# Mutating an antibody Fv against Enterococcus Prp

The target was the Enterococcus ribosomal processing cysteine protease Prp, possibly a single domain of it: MIKATFKKNDDYFSSITMNGHAQFSEKGTDIVCAGVSALFITIINELSGEVGVTNSENGQTISFEPTRKNAILLTTLLHGLESIEMQYPENVCVEVIE

The starting antibody Fv was: VH: DVQLQESGPSLVKPSQTLSLTCSVTGDSITSILWSWIRKFPGNRLEYMGFVGYRGLANYNPSLKSRISITRDTSKNQYYLDLNSVTTEDTATYYCANIFYEYWGQGTLVTVSA VL: DIVLTQSPATLSVTPGNSVSLSCRASQSVGNTLHWYQQKSHESPRLLIKYASESMSGIPSRFSGSGSGTDFTLSINSVETEDFGMYFCQQRNQLPYTFGGGTKLEIK

Folding the sequences together gives this model.
């Protein structure tokens, strides 16, 4: 299970935490991992301003400044991951917490 | 703590639209994806579809364009509409979360003239 | 669609004996195979997720095994409250599908 947790402050995201990968090694797992990785890496590499990376038991947390550009990027990432979840709800779980 | 309850008519005439409501308590319907399942006479279970974020839905291809699953986040409810029903749509209808951990009690809908 | 074939269709057992219920998939589903119990006039109850992970509150006499295409639900020392229908479900790909069920009944 890949779990993506977005932390939201009012109308903007301040961080995203990515944890885990698919629970099995079937073909569906490979497609999900590839799609999530391509989307995540692409978006994270476009973040502007100061970006923090923290690794823990709960996964990798990316923290960033709440700029207009970063807000658009994180909304795009959220919607992309949600679209993957709609096709693979057993392999991807997306949360938004405050 | 999470509870689901189906409601709607128990009798629907052929060619009409079957409309059901699932009321969710103990959790927000925005937190996860929510499904409809039905059980035919003879104990066959069928996945019908689910509704997710921003009202996007996934439907069993067997139901094609007859099915619509929608939600109202302000009422914490989601809905099933099944168009152009026949007697073959007679079944017990269940709502459940996407992981099938929480189920409603089920509601029998009979399609009969 | 992935077809799940459950066997036997009906299983008659004396309480205290152990049984195994089979679910076979038409193509690999990895470990995304789940087991449900449904007693008369009740909603389905999730017993085992991911082939072998017992849900909280499920008696230890229930266990699941298998991967890929062949799966088994085992009930060690069947009790009278265990009689009813048992369904397997795959969630490896949409549309999700259920097996035809096994009726567990008193011998």
């Amino acid at each position: 299970m890949i779990k993506a947790t977005f932390k939201k402050n009012d109308d903007y995201f301040s961080s995203i935490t990515m944890n885990g990968h698919a629970q099995f090694s079937e073909k569906g797992t490979d497609i999900v991992c590839a799609g999530v990785s391509a989307l995540f890496i692409t978006i994270i590499n476009e973040l502007s301003g100061e970006v923090g990376v923290t690794n823990s038991e709960n996964g990798q947390t990316i923290s960033f400044e709440p700029t207009r550009k970063n807000a658009i990027l994180l909304t795009t990432l959220l919607h992309g991951l949600e679209s993957i979840e709609m096709q693979y709800p057993e392999n991807v779980c997306v949360e938004v917490i405050e | 703590d999470v509870q689901l309850q189906e409601s709607g008519p128990s009798l629907v005439k052929p060619s009409q639209t079957l409309s059901l409501t699932c009321s969710v308590t103990g959790d927000s319907i925005t937190s996860i994806l929510w499904s409809w399942i039905r059980k035919f006479p003879g104990n066959r279970l069928e996945y019908m579809g689910f509704v997710g974020y921003r009202g996007l839905a996934n439907y069993n291809p067997s139901l094609k364009s007859r099915i619509s699953i929608t939600r109202d986040t302000s009422k914490n409810q989601y809905y099933l509409d099944l168009n152009s029903v026949t007697t073959e749509d007679t079944a017990t209808y269940y709502c459940a979360n996407i992981f099938y951990e929480y189920w409603g009690q089920g509601t029998l809908v009979t399609v009969s003239a | 669609d992935i077809v799940l074939t459950q066997s036997p269709a009906t299983l008659s057992v004396t309480p205290g004996n152990s049984v195994s219920l089979s679910c076979r998939a038409s193509q690999s589903v990895g470990n995304t195979l789940h087991w449900y119990q449904q007693k008369s006039h009740e909603s389905p109850r999730l017993l085992i997720k991911y082939a072998s992970e017992s849900m909280s509150g499920i008696p230890s006499r229930f266990s699941g095994s298998g991967s890929g295409t062949d799966f088994t639900l085992s009930i060690n020392s069947v009790e009278t409250e265990d009689f009813g229908m048992y369904f397997c479900q795959q969630r490896n790909q949409l549309p999700y599908t259920f097996g035809g069920g096994t009726k567990l009944e008193i011998k």

The site on the target spanned a helix bearing Glu82, Glu85 and Met86, a loop with Pro89 and Glu90, and the following strand. Numbering is sequential along each chain, rather than by an antibody scheme.

All structures and binding outcomes here were computed, and none was tested experimentally. Each mutant was built on and compared with the reference, the best design up to that point.

## 1. Heavy-chain R54S

Arg54, in CDR-H2, lay against target His79 and formed a salt bridge with Glu82. With serine, predicted binding was improved, and this mutant became the reference.

Ser54 hydrogen-bonded to Glu82 through both side chain and backbone. The pose shifted, and heavy-chain Tyr53 traded its packing against target Glu82 and Glu85 for Leu78, Val96 and a hydrogen bond to Lys8. The shorter side chain probably let the loop settle closer.

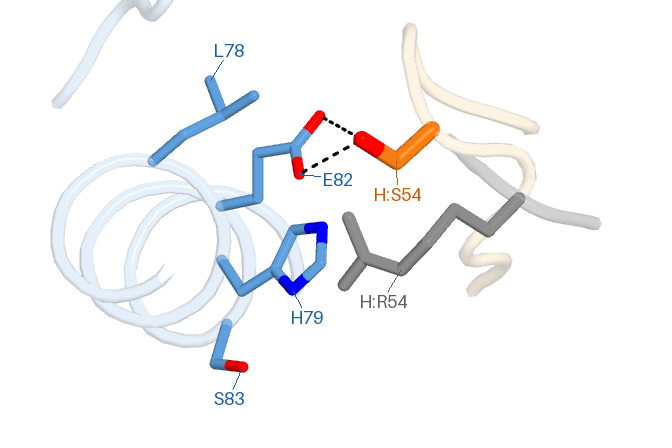
Heavy-chain R54S near target His79 and Glu82, with the old side chain gray, the new one orange and target residues blue. Each close-up shows one of several predicted models, with close polar atoms joined by dashes; the discussion ignores those that don't recur across predictions.

## 2. Light-chain R91Y

Arg91, in CDR-L3, rested against target Glu90 in a salt bridge. Tyrosine was predicted to be strongly deleterious. No reliable pose emerged, plausibly because a neutral ring cannot balance the glutamate's charge.

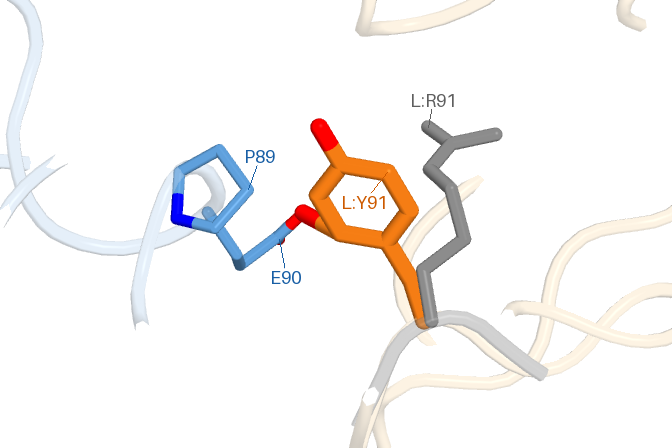
Light-chain R91Y near target Pro89 and Glu90.

## 3. Heavy-chain F50Y

Phe50, in CDR-H2, touched target Met86 and Pro89. Predicted binding was much weaker with tyrosine, and the complex could not be modelled with confidence. The added hydroxyl may have lacked room or a partner in this nonpolar patch.

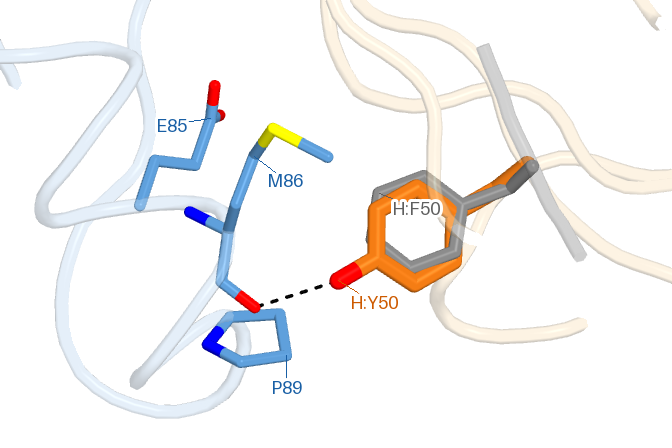
Heavy-chain F50Y near target Glu85, Met86 and Pro89.

## 4. Heavy-chain Y53D

Tyr53, in CDR-H2, hydrogen-bonded to target Lys8 and leaned on Leu78 and Val96. Aspartate sharply reduced predicted binding and left the pose uncertain. It probably could not replace the ring's hydrophobic contacts, and it would bring negative charge near target Glu82.

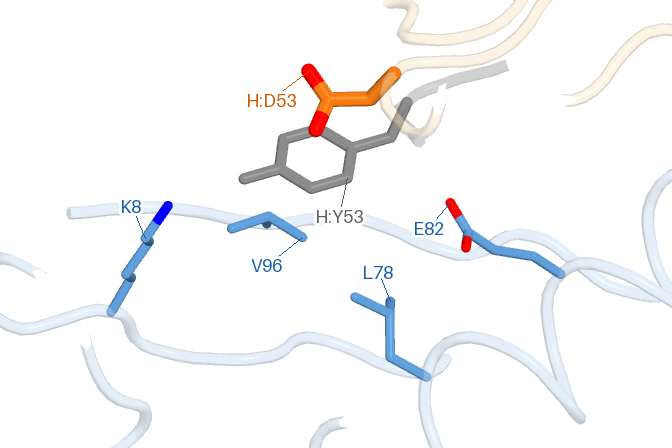
Heavy-chain Y53D, laid onto the reference pose, near target Lys8, Leu78, Glu82 and Val96.

## 5. Heavy-chain S31R, S54N, L56N and N58L

Ser31, in CDR-H1, grazed target Glu95. In CDR-H2, Ser54 hydrogen-bonded to target Glu82, Leu56 touched Glu82 and Met86, and Asn58 bonded to the Met86 backbone.

The combination was predicted to be highly deleterious, with no dependable pose. Disturbing three helix contacts together was a likely cause, though their effects could not be separated.

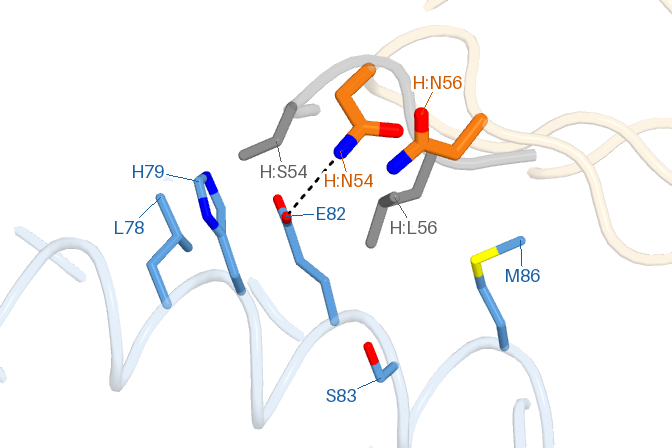
Heavy-chain S54N and L56N near target His79, Glu82 and Met86.

## 6. Heavy-chain N58Q and I98K, light-chain Y50K and N92Y

Heavy-chain Asn58 bonded to the backbone of target Met86, and Ile98, in CDR-H3, touched Pro89. Light-chain Tyr50, in CDR-L2, hydrogen-bonded to target Glu90, while Asn92, in CDR-L3, had no lasting contact.

Predicted binding was much stronger, and all four mutations entered the reference.

Heavy-chain Lys98 kept the Pro89 contact, formed a salt bridge with target Glu85 and hydrogen-bonded to the backbones of Pro89 and Val92. Heavy-chain Gln58 kept its hydrogen bond and added packing against Met86. Neither new light-chain residue engaged the target steadily. CDR-H1 also met the target strand, with Thr30 and Ile32 against Glu95 and Ser31 bonded backbone to backbone with Val96. Lysine's ammonium group seemed well suited to its oxygen-rich surroundings, but no mutant isolated its contribution.

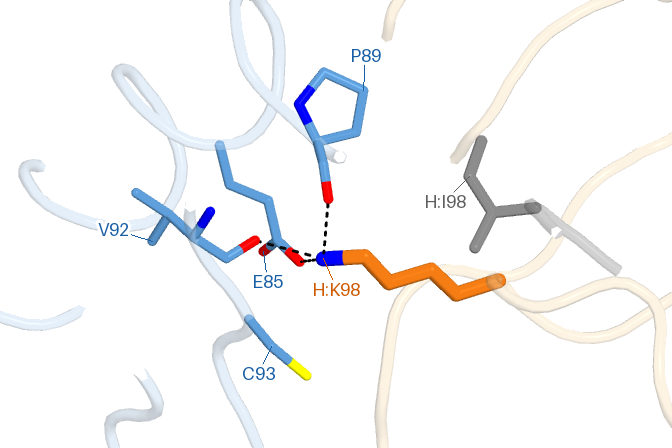
Heavy-chain I98K near target Glu85, Pro89, Val92 and Cys93.

## 7. Heavy-chain S31R

Ser31 shared a backbone hydrogen bond with target Val96. Arginine left predicted binding essentially unchanged, so serine stayed.

Arg31 kept that bond, touched target Glu95 and Ile97, and formed a salt bridge with Glu95. Heavy-chain Tyr53 gained target Phe13, while Thr30 lost Glu95. The changes may have offset one another, and exposed salt bridges often contribute little.

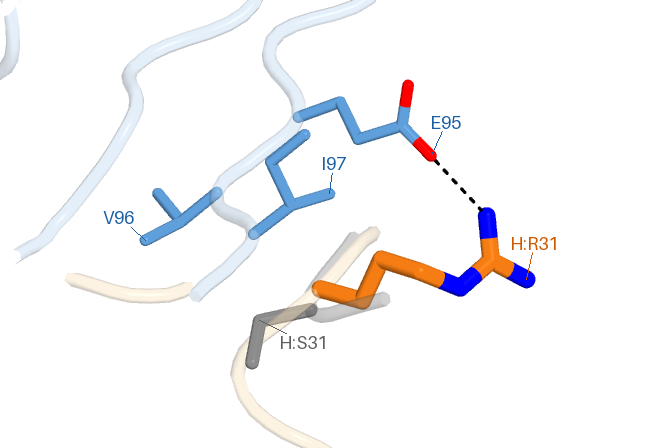
Heavy-chain S31R near target Glu95, Val96 and Ile97.

## 8. Heavy-chain S54R

Ser54 held target Glu82 through side-chain and backbone hydrogen bonds. Restoring arginine made predicted binding far weaker.

Arg54 regained its His79 contact and Glu82 salt bridge, but the pose shifted. Heavy-chain Tyr53 returned to target Glu82 and Glu85, and CDR-H1 lost its contacts with Glu95 and Val96. As the first mutant suggested, arginine's bulk seemed to cost more than its charge repaid.

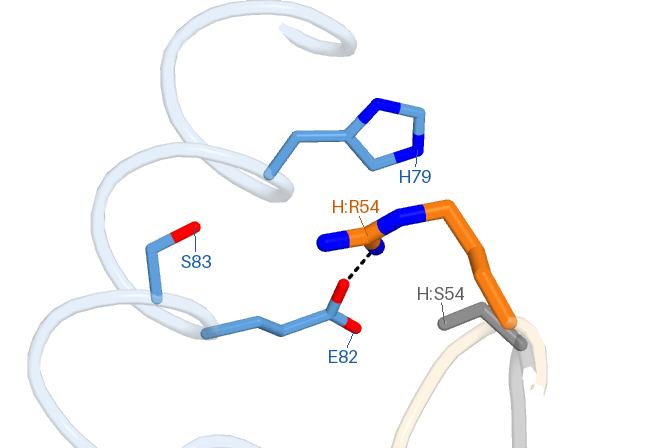
Heavy-chain S54R, with the reference laid onto the new pose, near target His79, Glu82 and Ser83.

## 9. Heavy-chain L33E

Leu33, in CDR-H1, sat against target Glu85 and Met86. Glutamate was predicted to be very deleterious.

Its carboxylate lay close to target Glu82 and Glu85, and heavy-chain Thr30 and Ser31 lost their strand contacts. Repulsion and lost hydrophobic packing probably both contributed.

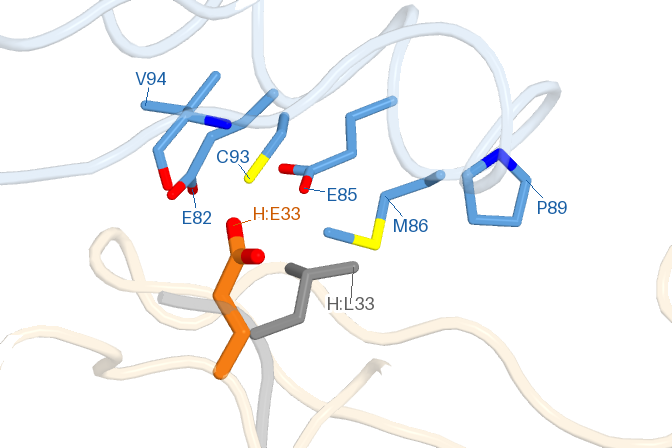
Heavy-chain L33E near target Glu82, Glu85 and Met86.

## 10. Heavy-chain S31E, G52L and F99E, light-chain R91I

Heavy-chain Ser31 bonded to target Val96, Gly52 (CDR-H2) skimmed Glu82 and Met86, and Phe99 (CDR-H3) touched Met1 and Cys93. Light-chain Arg91 paired with target Glu90.

Predicted binding was greatly reduced, and no trustworthy pose was found. Added negative charge, crowding at position 52 or the missing salt bridge could each have contributed.

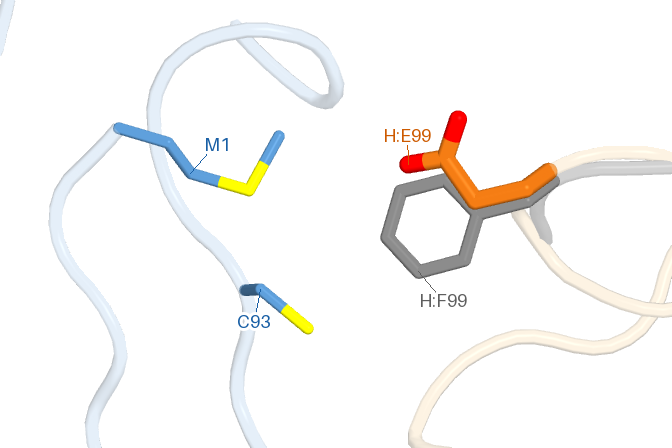
Heavy-chain F99E, laid onto the reference pose, near target Met1 and Cys93.

## 11. Heavy-chain I32A, L33T and L56F, light-chain R91F

Heavy-chain Ile32 touched target Glu95, Leu33 met Glu85 and Met86, and Leu56 spanned His79, Glu82, Ser83 and Met86. Light-chain Arg91 paired with target Glu90.

This set was predicted to be severely deleterious, and its placement was unresolved. Smaller CDR-H1 side chains may have loosened the packing, while Glu90 again lost its charged partner.

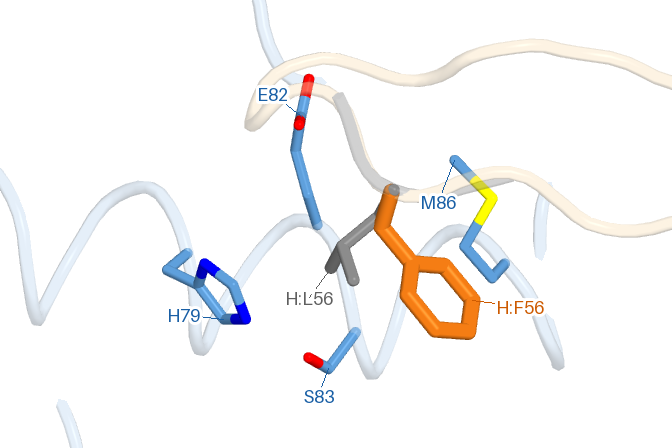
Heavy-chain L56F, laid onto the reference pose, near target His79, Glu82, Ser83 and Met86.

## 12. Heavy-chain S31L, S54R, L56N and A57V

Ser31 bonded to target Val96, Ser54 held Glu82, Leu56 lay along the helix, and Ala57 (CDR-H2) brushed Met86.

Much weaker binding was predicted, without a convincing pose. S54R had been costly alone and might have sufficed, so little could be inferred about the others.

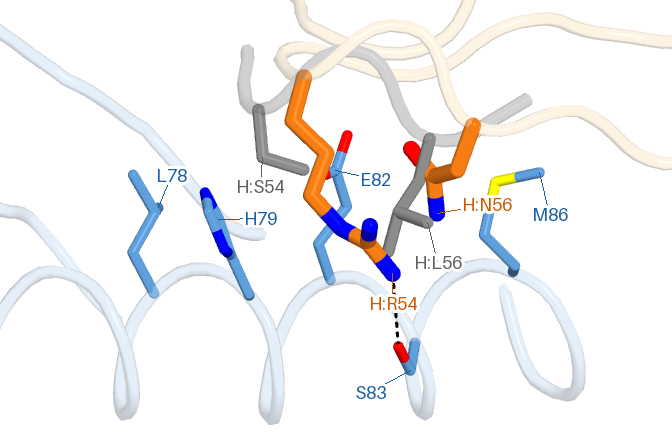
Heavy-chain S54R and L56N near target His79, Glu82 and Met86.

## 13. Heavy-chain L33R and Y53K, light-chain R91H and Y96K

Heavy-chain Leu33 touched target Glu85 and Met86, while Tyr53 contacted Lys8, Leu78, Glu82 and Val96. Light-chain Arg91 and Tyr96, both in CDR-L3, bonded to target Glu90, and Tyr96 also touched Pro89.

Predicted binding fell steeply, and the pose was unreliable. Even on this acidic site, extra positive charge apparently could not compensate for the contacts removed.

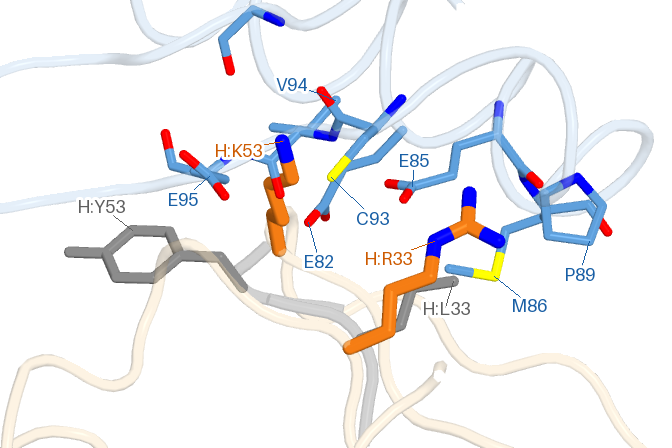
Heavy-chain Y53K and L33R, laid onto the reference pose, near target Glu82, Glu85, Met86 and Val94.

## 14. Heavy-chain G52D and Y53L, light-chain R91L and Y96L

Heavy-chain Gly52 skimmed target Glu82 and Met86, beside Tyr53 with its hydrogen bond to Lys8. Light-chain Arg91 and Tyr96 held target Glu90.

These mutations were predicted to be strongly deleterious, and the Fv could not be placed confidently. Leucines cannot make those side-chain bonds, and Asp52 might have repelled Glu82, but no single cause was isolated.

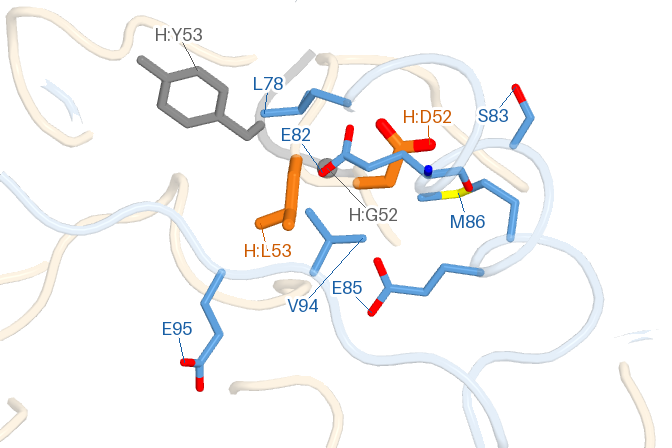
Heavy-chain Y53L and G52D, laid onto the reference pose, near target Leu78, Glu82, Glu85 and Met86.

## 15. Light-chain T32I

Thr32, in CDR-L1, had no persistent target contact. Isoleucine was predicted to be beneficial and was carried into the reference.

Ile32 only grazed target Glu90, and heavy-chain Ser31 gained packing against Val96. Packing was lost between heavy-chain Gln58 and Met86, light-chain Arg91 and Glu90, and light-chain Tyr96 and Pro89. These contacts did not clearly explain the gain.

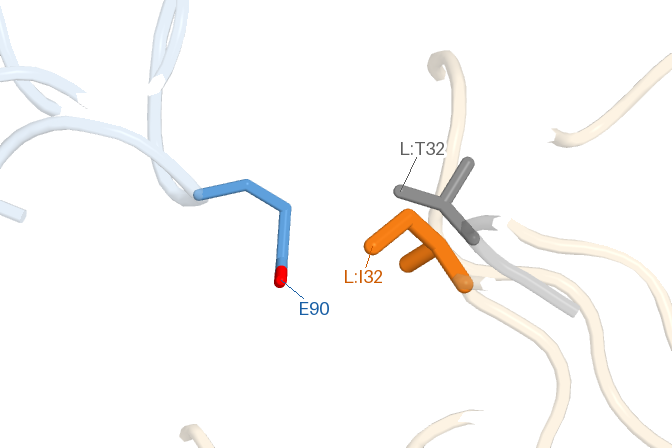
Light-chain T32I near target Glu90.

## 16. Heavy-chain T30N

Thr30, in CDR-H1, rested against target Glu95 and Ile97. With asparagine, predicted binding was greatly reduced.

Asn30 only brushed target Glu95, Val96 and Ile97, and heavy-chain Ser31 lost its packing against Val96. Threonine's branched, methyl-bearing side chain may have fitted the strand better.

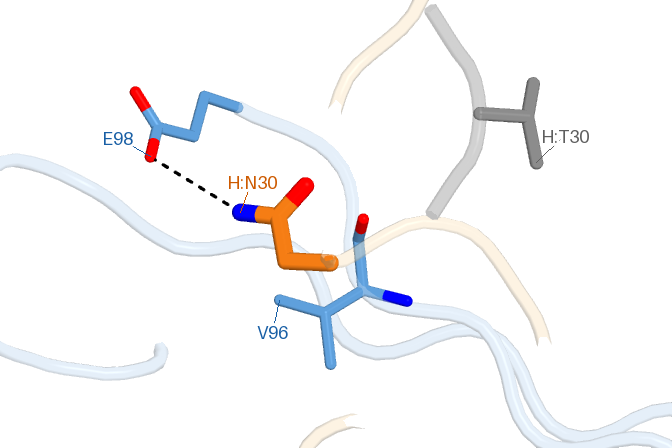
Heavy-chain T30N, with the reference laid onto the new pose, near target Val96 and Glu98.

## The final design and what the target favors

Mutant 15 was the best overall, with a confidently modelled interface and much stronger predicted binding than the start. It carried heavy-chain R54S, N58Q and I98K, and light-chain T32I, Y50K and N92Y.

Its sequence was: VH: DVQLQESGPSLVKPSQTLSLTCSVTGDSITSILWSWIRKFPGNRLEYMGFVGYSGLAQYNPSLKSRISITRDTSKNQYYLDLNSVTTEDTATYYCANKFYEYWGQGTLVTVSA VL: DIVLTQSPATLSVTPGNSVSLSCRASQSVGNILHWYQQKSHESPRLLIKKASESMSGIPSRFSGSGSGTDFTLSINSVETEDFGMYFCQQRYQLPYTFGGGTKLEIK

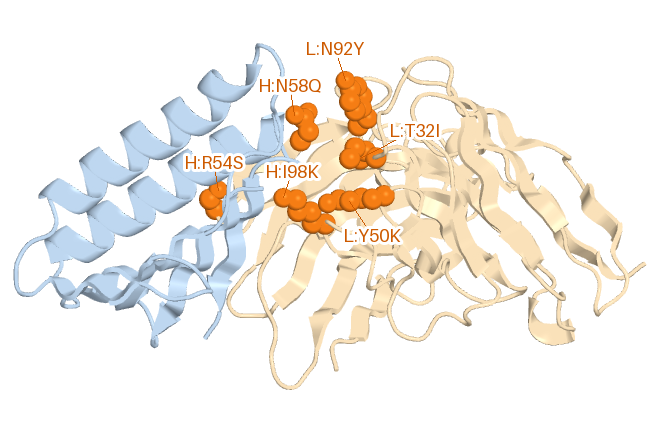
The whole final complex, with the target pale blue, the binder pale orange and side chains that differ from the start as orange spheres.

Along the target helix, the predictions favored a small hydrogen-bonding serine at heavy-chain 54 for Glu82, and nonpolar heavy-chain Leu33 and Phe50 around Met86 and Pro89. Heavy-chain Tyr53 supplied a ring for target Leu78 and Val96 and a hydroxyl for Lys8. On the target strand, they favored threonine at heavy-chain 30, while position 31 bonded through its backbone and accepted serine or arginine.

Positive charge was favored at light-chain Arg91, facing target Glu90. Heavy-chain Lys98, facing Glu85, also looked suitable, although it was only introduced in combination, and heavy-chain Leu56 and Phe99 were likewise never changed alone. Isoleucine was preferred to threonine at light-chain 32 for unclear reasons.

The predictions argued against acidic residues at heavy-chain 33 and 53, a hydroxyl on heavy-chain Phe50, replacing light-chain Arg91, and arginine at heavy-chain 54, where a salt bridge came at the expense of the wider fit.